Substitutions in a nanobody against a bacteriocin immunity protein

The target is a bacteriocin immunity protein from Ligilactobacillus equi.

Target sequence: MKHEERLAELNNKLGAFYEALDNETAQALVREAYYQINQGSPQANYHAIPQAMQELKRGLGTLSMRRANYLTGQSALLWRELEPYTRQSFLQNIGLARGYFG

Starting nanobody, numbered sequentially along the chain: EVQLVESGGGLVQPGGSLRLSCAASGGTISDNTMGWFRQAPGKEREFVAAIYSRIDLTAYADSVKGRFTISADNSKNTAYLQMNSLKPEDTAVYYCAKESNYGRYDWGQGTLVTVSS

Backbone model:
């Protein structure tokens, strides 16, 4: 029921974040996450979301290890909105990942 | 709980090579960004190299690019730093780091590299 609404919200946040970045490597990480999340059926997207968001988080972490405070201004604010989607418990609570409670 | 143990440091002449290892326990390096930092006497710790092996992403400090190579062997849960064409200014204690959360790192004990004739 709410899966498509929640996915649309995530996709909108990814798009806004993409546009706020001025680094091609970071933009490529976001584009790859968007691709993984939106390929195929809703069921395929549902299973891909946790892994895609983890890869995005870790990729950005690699860039920030070289330069602390890598994200600034608008990109930092938008990442704060995306960070919860990198947590399995959050994804489960909003219906974008499966929980153990069936 | 993650433990990082560096090894491979030592005394080497300028132009020589060393390979540092960072063996991880209590966590999986393939799921995390791994990095190397170094600290020379009287100086602040500085970034050397980082890798996120799941997507083959690497980053290097400008001072080591082309001379150092970071890699990972996920089957051994070990990250490596291959250091070639070593210079006296590379003398430092080298620390392995693992990013556990954004902006949070677990650190190894360090291994000393001395480049001197």
């Amino acid at each position: 029921m709410k899966h498509e609404e929640r996915l649309a919200e995530l996709n909108n946040k990814l798009g806004a974040f993409y546009e706020a970045l001025d680094n091609e490597t970071a933009q490529a990480l976001v584009r790859e996450a968007y691709y993984q999340i939106n390929q195929g059926s809703p069921q395929a997207n549902y299973h891909a979301i946790p892994q895609a968001m983890q890869e995005l988080k870790r990729g950005l972490g690699t860039l920030s290890m070289r330069r602390a405070n890598y994200l600034t201004g608008q990109s930092a604010l938008l990442w704060r909105e995306l960070e919860p989607y990198t947590r399995q418990s959050f994804l489960q609570n909003i219906g974008l990942a499966r929980g153990y409670f069936g | 709980e993650v433990q990082l143990v560096e090894s491979g440091g030592g005394l080497v002449q300028p132009g020589g090579s060393l390979r540092l290892s960072c063996a991880a326990s209590g966590g999986t390096i393939s799921d995390n960004t791994m990095g190397w930092f170094r600290q020379a006497p009287g100086k602040e710790r500085e970034f050397v190299a980082a890798i996120y092996s799941r997507i083959d992403l690497t980053a290097y400090a400008d001072s080591v690019k082309g001379r150092f190579t970071i890699s990972a062997d996920n089957s051994k849960n070990t990250a490596y730093l291959q250091m070639n064409s070593l210079k006296p200014e590379d003398t430092a204690v080298y620390y392995c780091a693992k990013e556990s959360n954004y902006g949070r790192y677990d650190w190894g004990q360090g291994t000393l590299v001395t480049v001197s004739s």

All structures and binding outcomes here come from computation, not from experiment.

The first variant changes the starting nanobody, our initial reference, by Thr33Glu/Ala50Phe/Ala59Val. Thr33, in CDR1, hydrogen-bonds to target Thr62 and the Arg58 backbone. In CDR2, Ala50 rests against target Met65 and Ala59 grazes Arg66. Predicted affinity falls sharply, and no reliable pose emerges. Larger side chains may crowd the target helix, though the three effects cannot be separated.

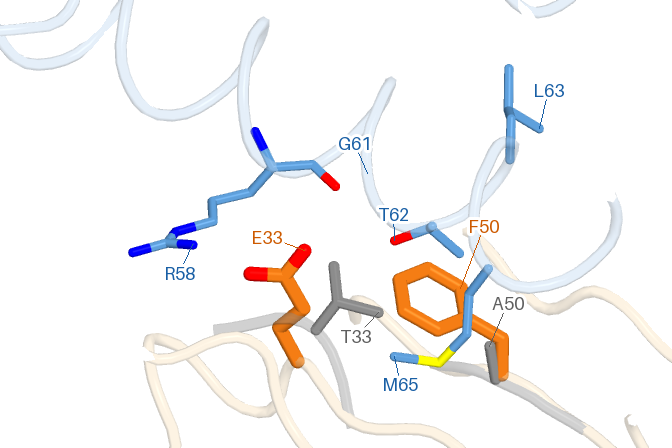
Thr33Glu and Ala50Phe overlaid on the reference pose near target Arg58, Thr62 and Met65, with old side chains gray, new ones orange and target residues blue. Dashes in these pictures mark polar contacts in a single prediction; the discussion ignores those that don't recur across predictions.

Tyr52Asn/Arg54Tyr/Tyr102Gln alters two CDR2 residues and one in CDR3. Tyr52 lies against target Glu55 and Arg58, Arg54 against Glu55, and Tyr102 against Ser64. The variant scores below the reference. Its placement is uncertain, but losing two aromatic rings and a positive charge could each contribute.

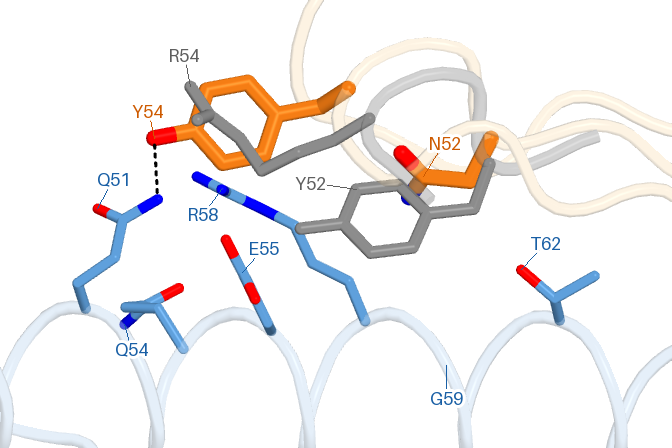
Tyr52Asn and Arg54Tyr near target Glu55, Arg58 and Thr62.

In Gly35Arg/Ile51Leu/Leu57Ile, the old Gly35 and Ile51 only brush target Met65 and Thr62, respectively, while Leu57 sits against Gly59 and Thr62. The combination is expected to hurt badly. It yields no dependable pose; one suspect is the long, charged arginine replacing a residue with no side chain.

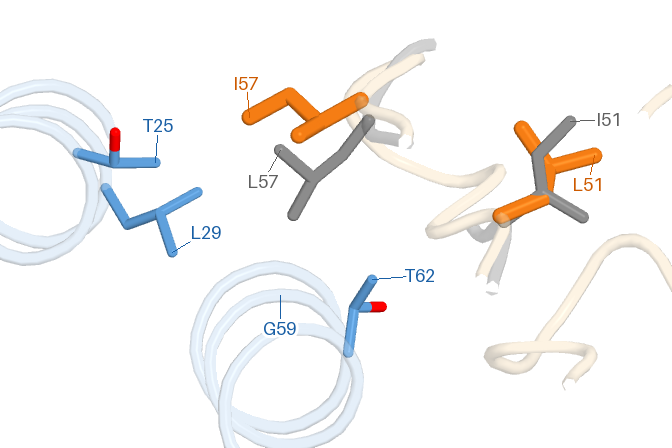
Leu57Ile and Ile51Leu overlaid on the reference pose near target Leu29, Gly59 and Thr62.

Arg54Asn changes only the arginine that touches target Glu55. This is predicted to diminish binding greatly, and the complex cannot be modelled with confidence. Asparagine is shorter and neutral, so it plausibly loses both reach and attraction to the glutamate.

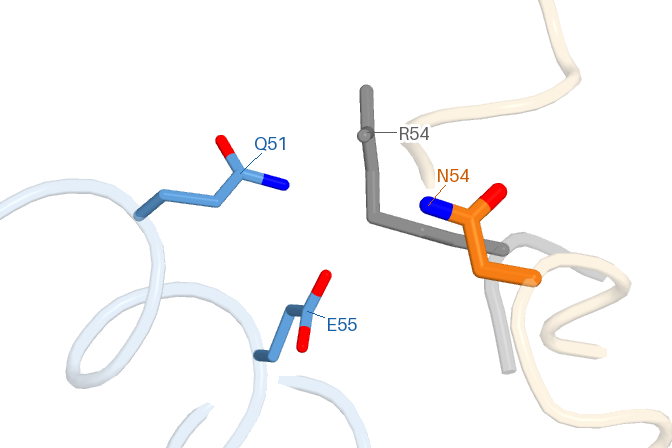
Arg54Asn near target Gln51 and Glu55.

Thr33Pro replaces the threonine that contacts target Thr62 and Met65 and hydrogen-bonds to Thr62 and the Arg58 backbone. Predicted affinity rises, and this variant becomes the reference. Proline gives up those bonds and nestles against Arg58 and Thr62. Binder Tyr52 gains a hydrogen bond and Arg54 a salt bridge to target Glu55, although binder Asn32 and Ile55 lose contacts. The compact, rigid ring may seat the loops better against the helix.

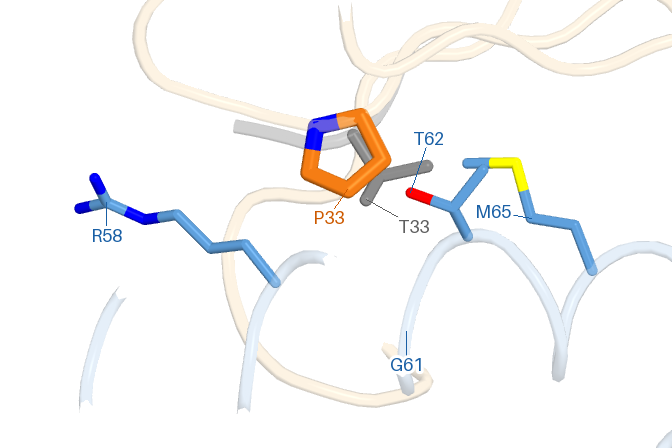
Thr33Pro near target Arg58, Gly61, Thr62 and Met65.

Tyr52Arg exchanges a ring that now touches target Glu55, Arg58 and Thr62 and hydrogen-bonds to Glu55. The variant scores far below the reference, with no trustworthy pose. Arginine might pair with Glu55, but it probably replaces the ring's flat surface poorly and brings positive charge close to target Arg58.

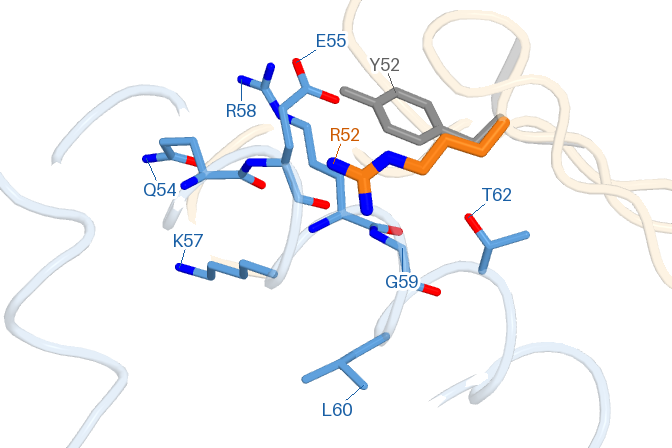
Tyr52Arg overlaid on the reference pose near target Glu55, Arg58 and Thr62.

Ala50Ser/Ala59Ile enlarges two CDR2 alanines, which contact target Met65 and Arg66, respectively. The pair is expected to help and is carried forward. Ser50 keeps the Met65 contact and hydrogen-bonds to the target Thr62 backbone, while Ile59 spreads across Thr62, Leu63 and Arg66. Binder Ile55 regains target Glu55 as Tyr52 loses its hydrogen bond there. A small hydroxyl in a tight space and added nonpolar coverage are both plausible gains, but neither is tested alone.

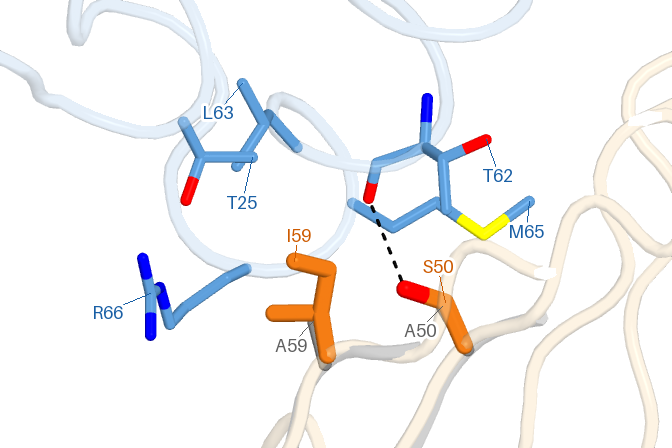
Ala59Ile and Ala50Ser near target Thr62, Leu63, Met65 and Arg66.

Next comes Asp31Gln/Pro33His/Ser50Tyr. Asp31 skims target Arg58, Pro33 rests on Arg58 and Thr62, and Ser50 bonds to the Thr62 backbone beside Met65. A steep fall in affinity is predicted, and the pose is unresolved. As in the first variant, positions 33 and 50 grow together, suggesting little spare room there.

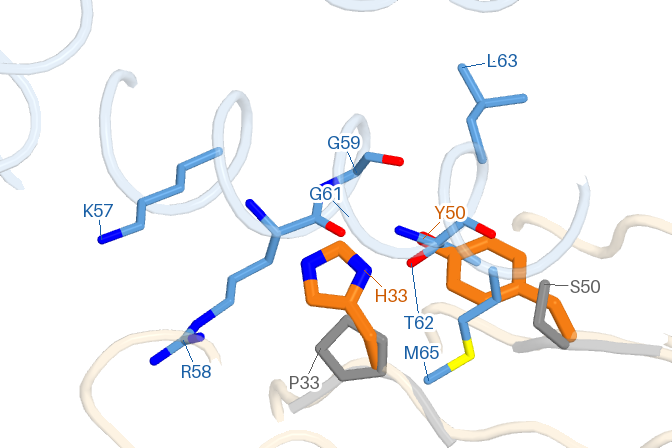
Pro33His and Ser50Tyr overlaid on the reference pose near target Arg58, Thr62 and Met65.

Pro33Arg/Ser50Tyr/Glu99Gln changes the same two residues facing target Thr62, plus CDR3 Glu99, which forms a salt bridge with target Arg58. This too is expected to hurt severely. No convincing pose is found. Crowding is again a likely cause, and the result says little about Gln99 itself.

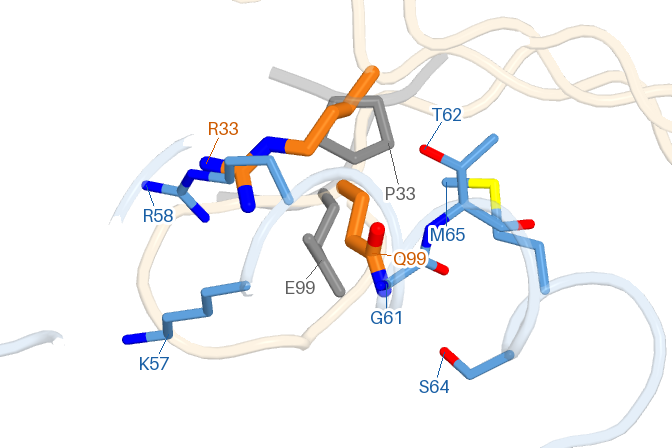
Pro33Arg and Glu99Gln overlaid on the reference pose near target Arg58, Gly61 and Met65.

Tyr105Arg replaces a CDR3 ring lying against target Met65. Predicted affinity falls. Arg105 still touches Met65 and adds a hydrogen bond to the target Ser64 backbone, while binder Tyr52 gains a bond to target Glu55 and Ile55 loses contact with it. The nonpolar methionine probably prefers an aromatic neighbor, and the extra bonds do not compensate.

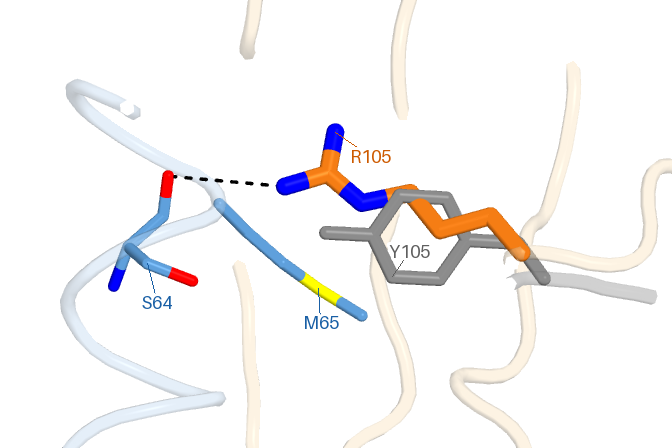
Tyr105Arg near target Ser64 and Met65.

Asn101Asp puts a charge on a CDR3 residue with no consistent target contact. The variant scores about level with the reference and is not kept. Asp101 forms a salt bridge with target Lys57 but also approaches Glu83, and binder Tyr52 slips off target Glu55. Attraction and these costs may roughly cancel.

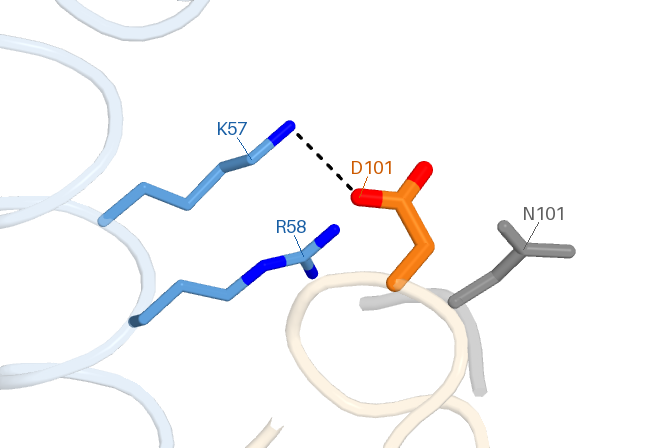
Asn101Asp near target Lys57 and Arg58.

Asp31Glu lengthens a CDR1 residue that only grazes target Arg58. Predicted affinity is essentially unchanged, so Asp31 stays. Glutamate keeps the same charge and the same marginal contact, which likely explains the indifference.

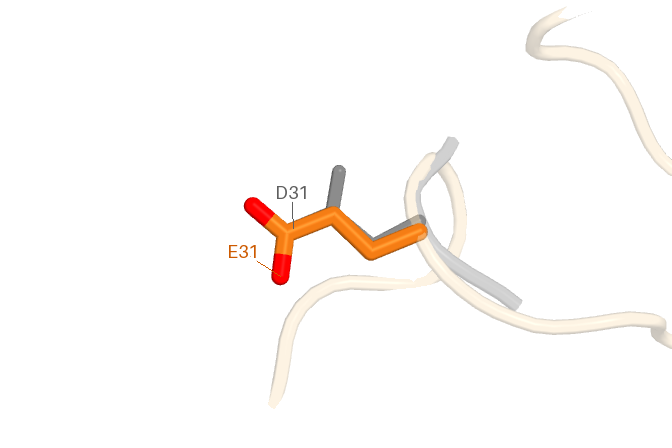
Asp31Glu, with no target residue close enough to be drawn.

Tyr52Asn/Ile55Val shrinks two CDR2 residues: Tyr52 covers target Glu55, Arg58 and Thr62, and Ile55 touches Glu55. The pair is predicted to diminish binding substantially. Val55 retains its contact, but Asn52 reaches only Thr62, and binder Pro33 moves from target Arg58 to Gly61. Loss of the ring is the likelier cause, consistent with Tyr52Arg, although valine may contribute.

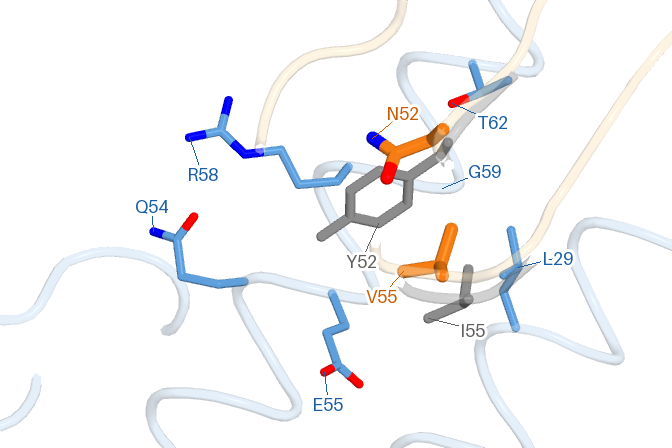
Tyr52Asn and Ile55Val near target Glu55, Arg58 and Thr62.

Arg54Asp reverses the charge of the residue touching target Glu55. It scores below the reference. Asp54 makes no lasting target contact, while binder Pro33 picks up target Gly61. Like asparagine, aspartate seems too short and lacks the complementary charge. Its penalty is milder than asparagine's, which the contacts do not explain, though the references differ.

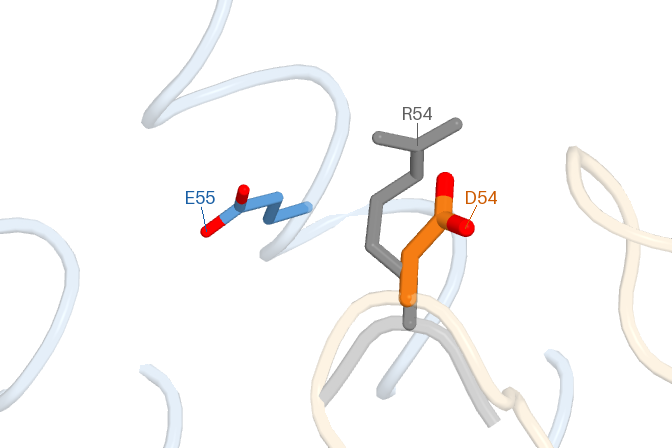
Arg54Asp near target Glu55.

Glu99Gln/Asn101Asp/Tyr102Asn reworks CDR3. Glu99 pairs with target Arg58, Asn101 has no stable partner, and Tyr102 brushes target Lys57 and Trp79. The set is predicted to boost binding and becomes the reference. Gln99 lies against target Gly61 and Met65, hydrogen-bonding to Ser64 and the Gly61 backbone. Asp101 takes over the Arg58 salt bridge and bonds to Lys57 through its own backbone. Asn102 makes no steady contact, and binder Tyr52 and Arg54 lose packing on target Glu55. Since Asn101Asp alone changed little, the gain may come from dividing the work, with Asp101 supplying charge and Gln99 bonding to the helix.

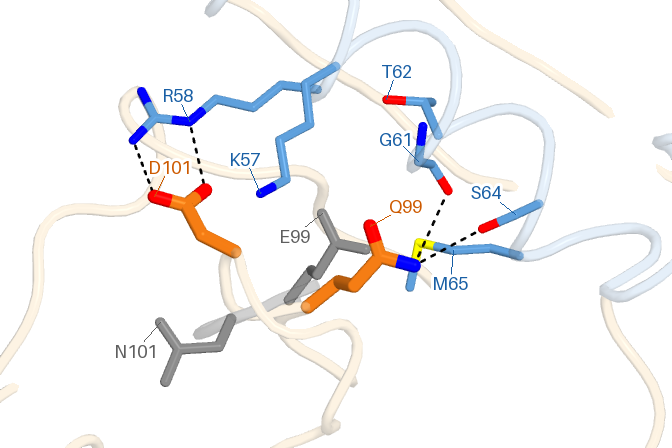
Glu99Gln and Asn101Asp near target Lys57, Arg58, Gly61 and Ser64.

Pro33Thr restores the original residue where proline now touches target Arg58, Gly61 and Thr62. The reversal is expected to hurt. Threonine recovers its hydrogen bonds to Thr62 and the Arg58 backbone, yet proline is preferred in both backgrounds. Shape and rigidity appear to matter more here than polar contacts.

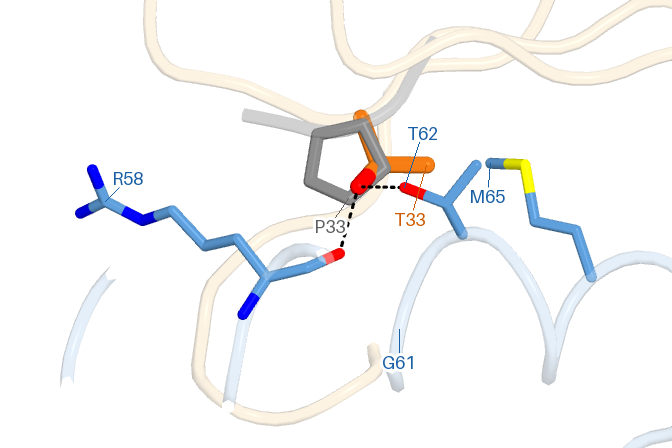
Pro33Thr near target Arg58, Gly61, Thr62 and Met65.

Ile51His changes a CDR2 residue that scarcely reaches target Thr62. Predicted affinity falls. His51 is equally peripheral, but binder Ile59 loses Thr62, Tyr52 regains target Glu55, and Arg54 nears the like-charged target Arg58. The effect is probably indirect, since this isoleucine typically faces into the nanobody and supports the loop.

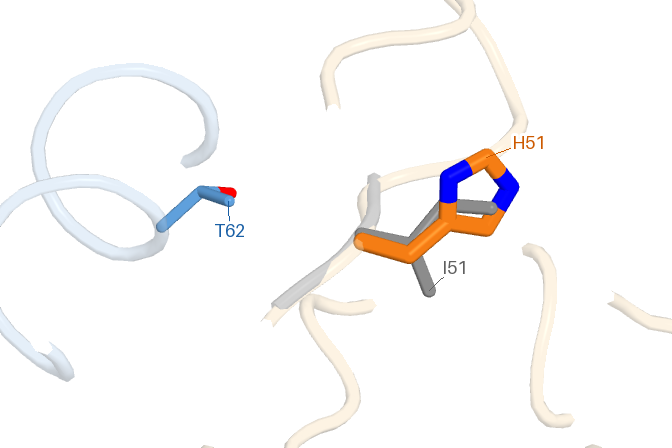
Ile51His near target Thr62.

Leu57Ile/Ala97Gln/Asp101Glu spans CDR2 and CDR3. Leu57 contacts target Leu29, Gly59 and Thr62, Ala97 grazes Met65, and Asp101 engages Lys57 and Arg58. The variant scores far below the reference. The pose shifts: Ile57 loses Gly59, Glu101 keeps the salt bridge but loses the Lys57 bond, and Gln97 remains marginal. Binder Tyr52, Ile55 and Tyr60 also lose contacts. Small shape changes may disturb a close fit, but no single substitution can be blamed.

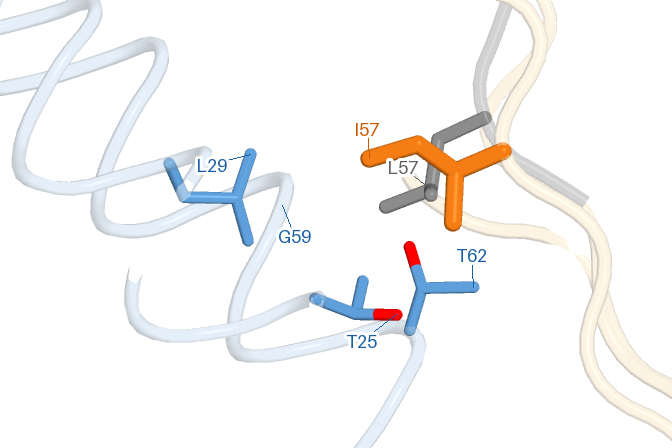
Leu57Ile near target Leu29, Gly59 and Thr62.

The best design carries Thr33Pro/Ala50Ser/Ala59Ile/Glu99Gln/Asn101Asp/Tyr102Asn. It scores far above the starting nanobody, and its interface is predicted with confidence.

Final sequence: EVQLVESGGGLVQPGGSLRLSCAASGGTISDNPMGWFRQAPGKEREFVASIYSRIDLTIYADSVKGRFTISADNSKNTAYLQMNSLKPEDTAVYYCAKQSDNGRYDWGQGTLVTVSS

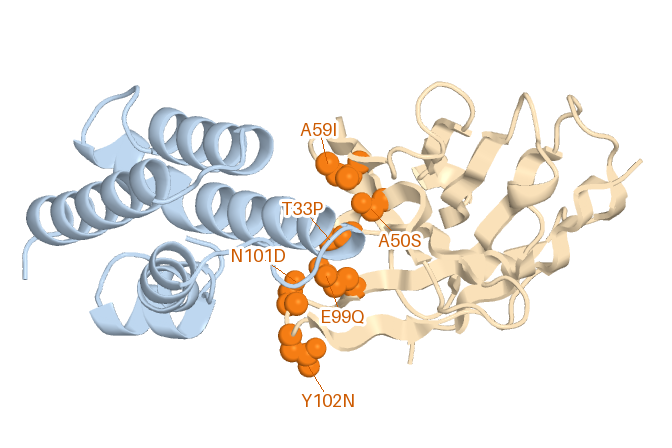
The final complex, with the target pale blue, the binder pale orange and side chains that differ from the start shown as orange spheres.

The predictions favor a binder that fits closely along the target's helical surface from Glu55 to Arg66. Around target Thr62, they favor compact residues, proline at binder position 33 and serine at 50, flanked by nonpolar Leu57 and Ile59. Target Met65 is covered by binder Phe37, Phe47 and Tyr105, of which only the tyrosine is tested. Binder position 52 appears to need its aromatic ring against target Arg58 and Thr62, and position 54 a long, positive side chain for a salt bridge with target Glu55. In CDR3, the favored combination offers a neutral amide at 99 to target Gly61 and Ser64, and a short acid at 101 to Lys57 and Arg58.

The predictions argue against enlarging binder positions 33 and 50 together, replacing Tyr52 or Tyr105 with arginine, shortening Arg54 to asparagine or aspartate, and putting histidine at the supporting position 51. An added hydrogen bond or salt bridge is not enough by itself to raise predicted affinity on this target, where close fit seems to count for more.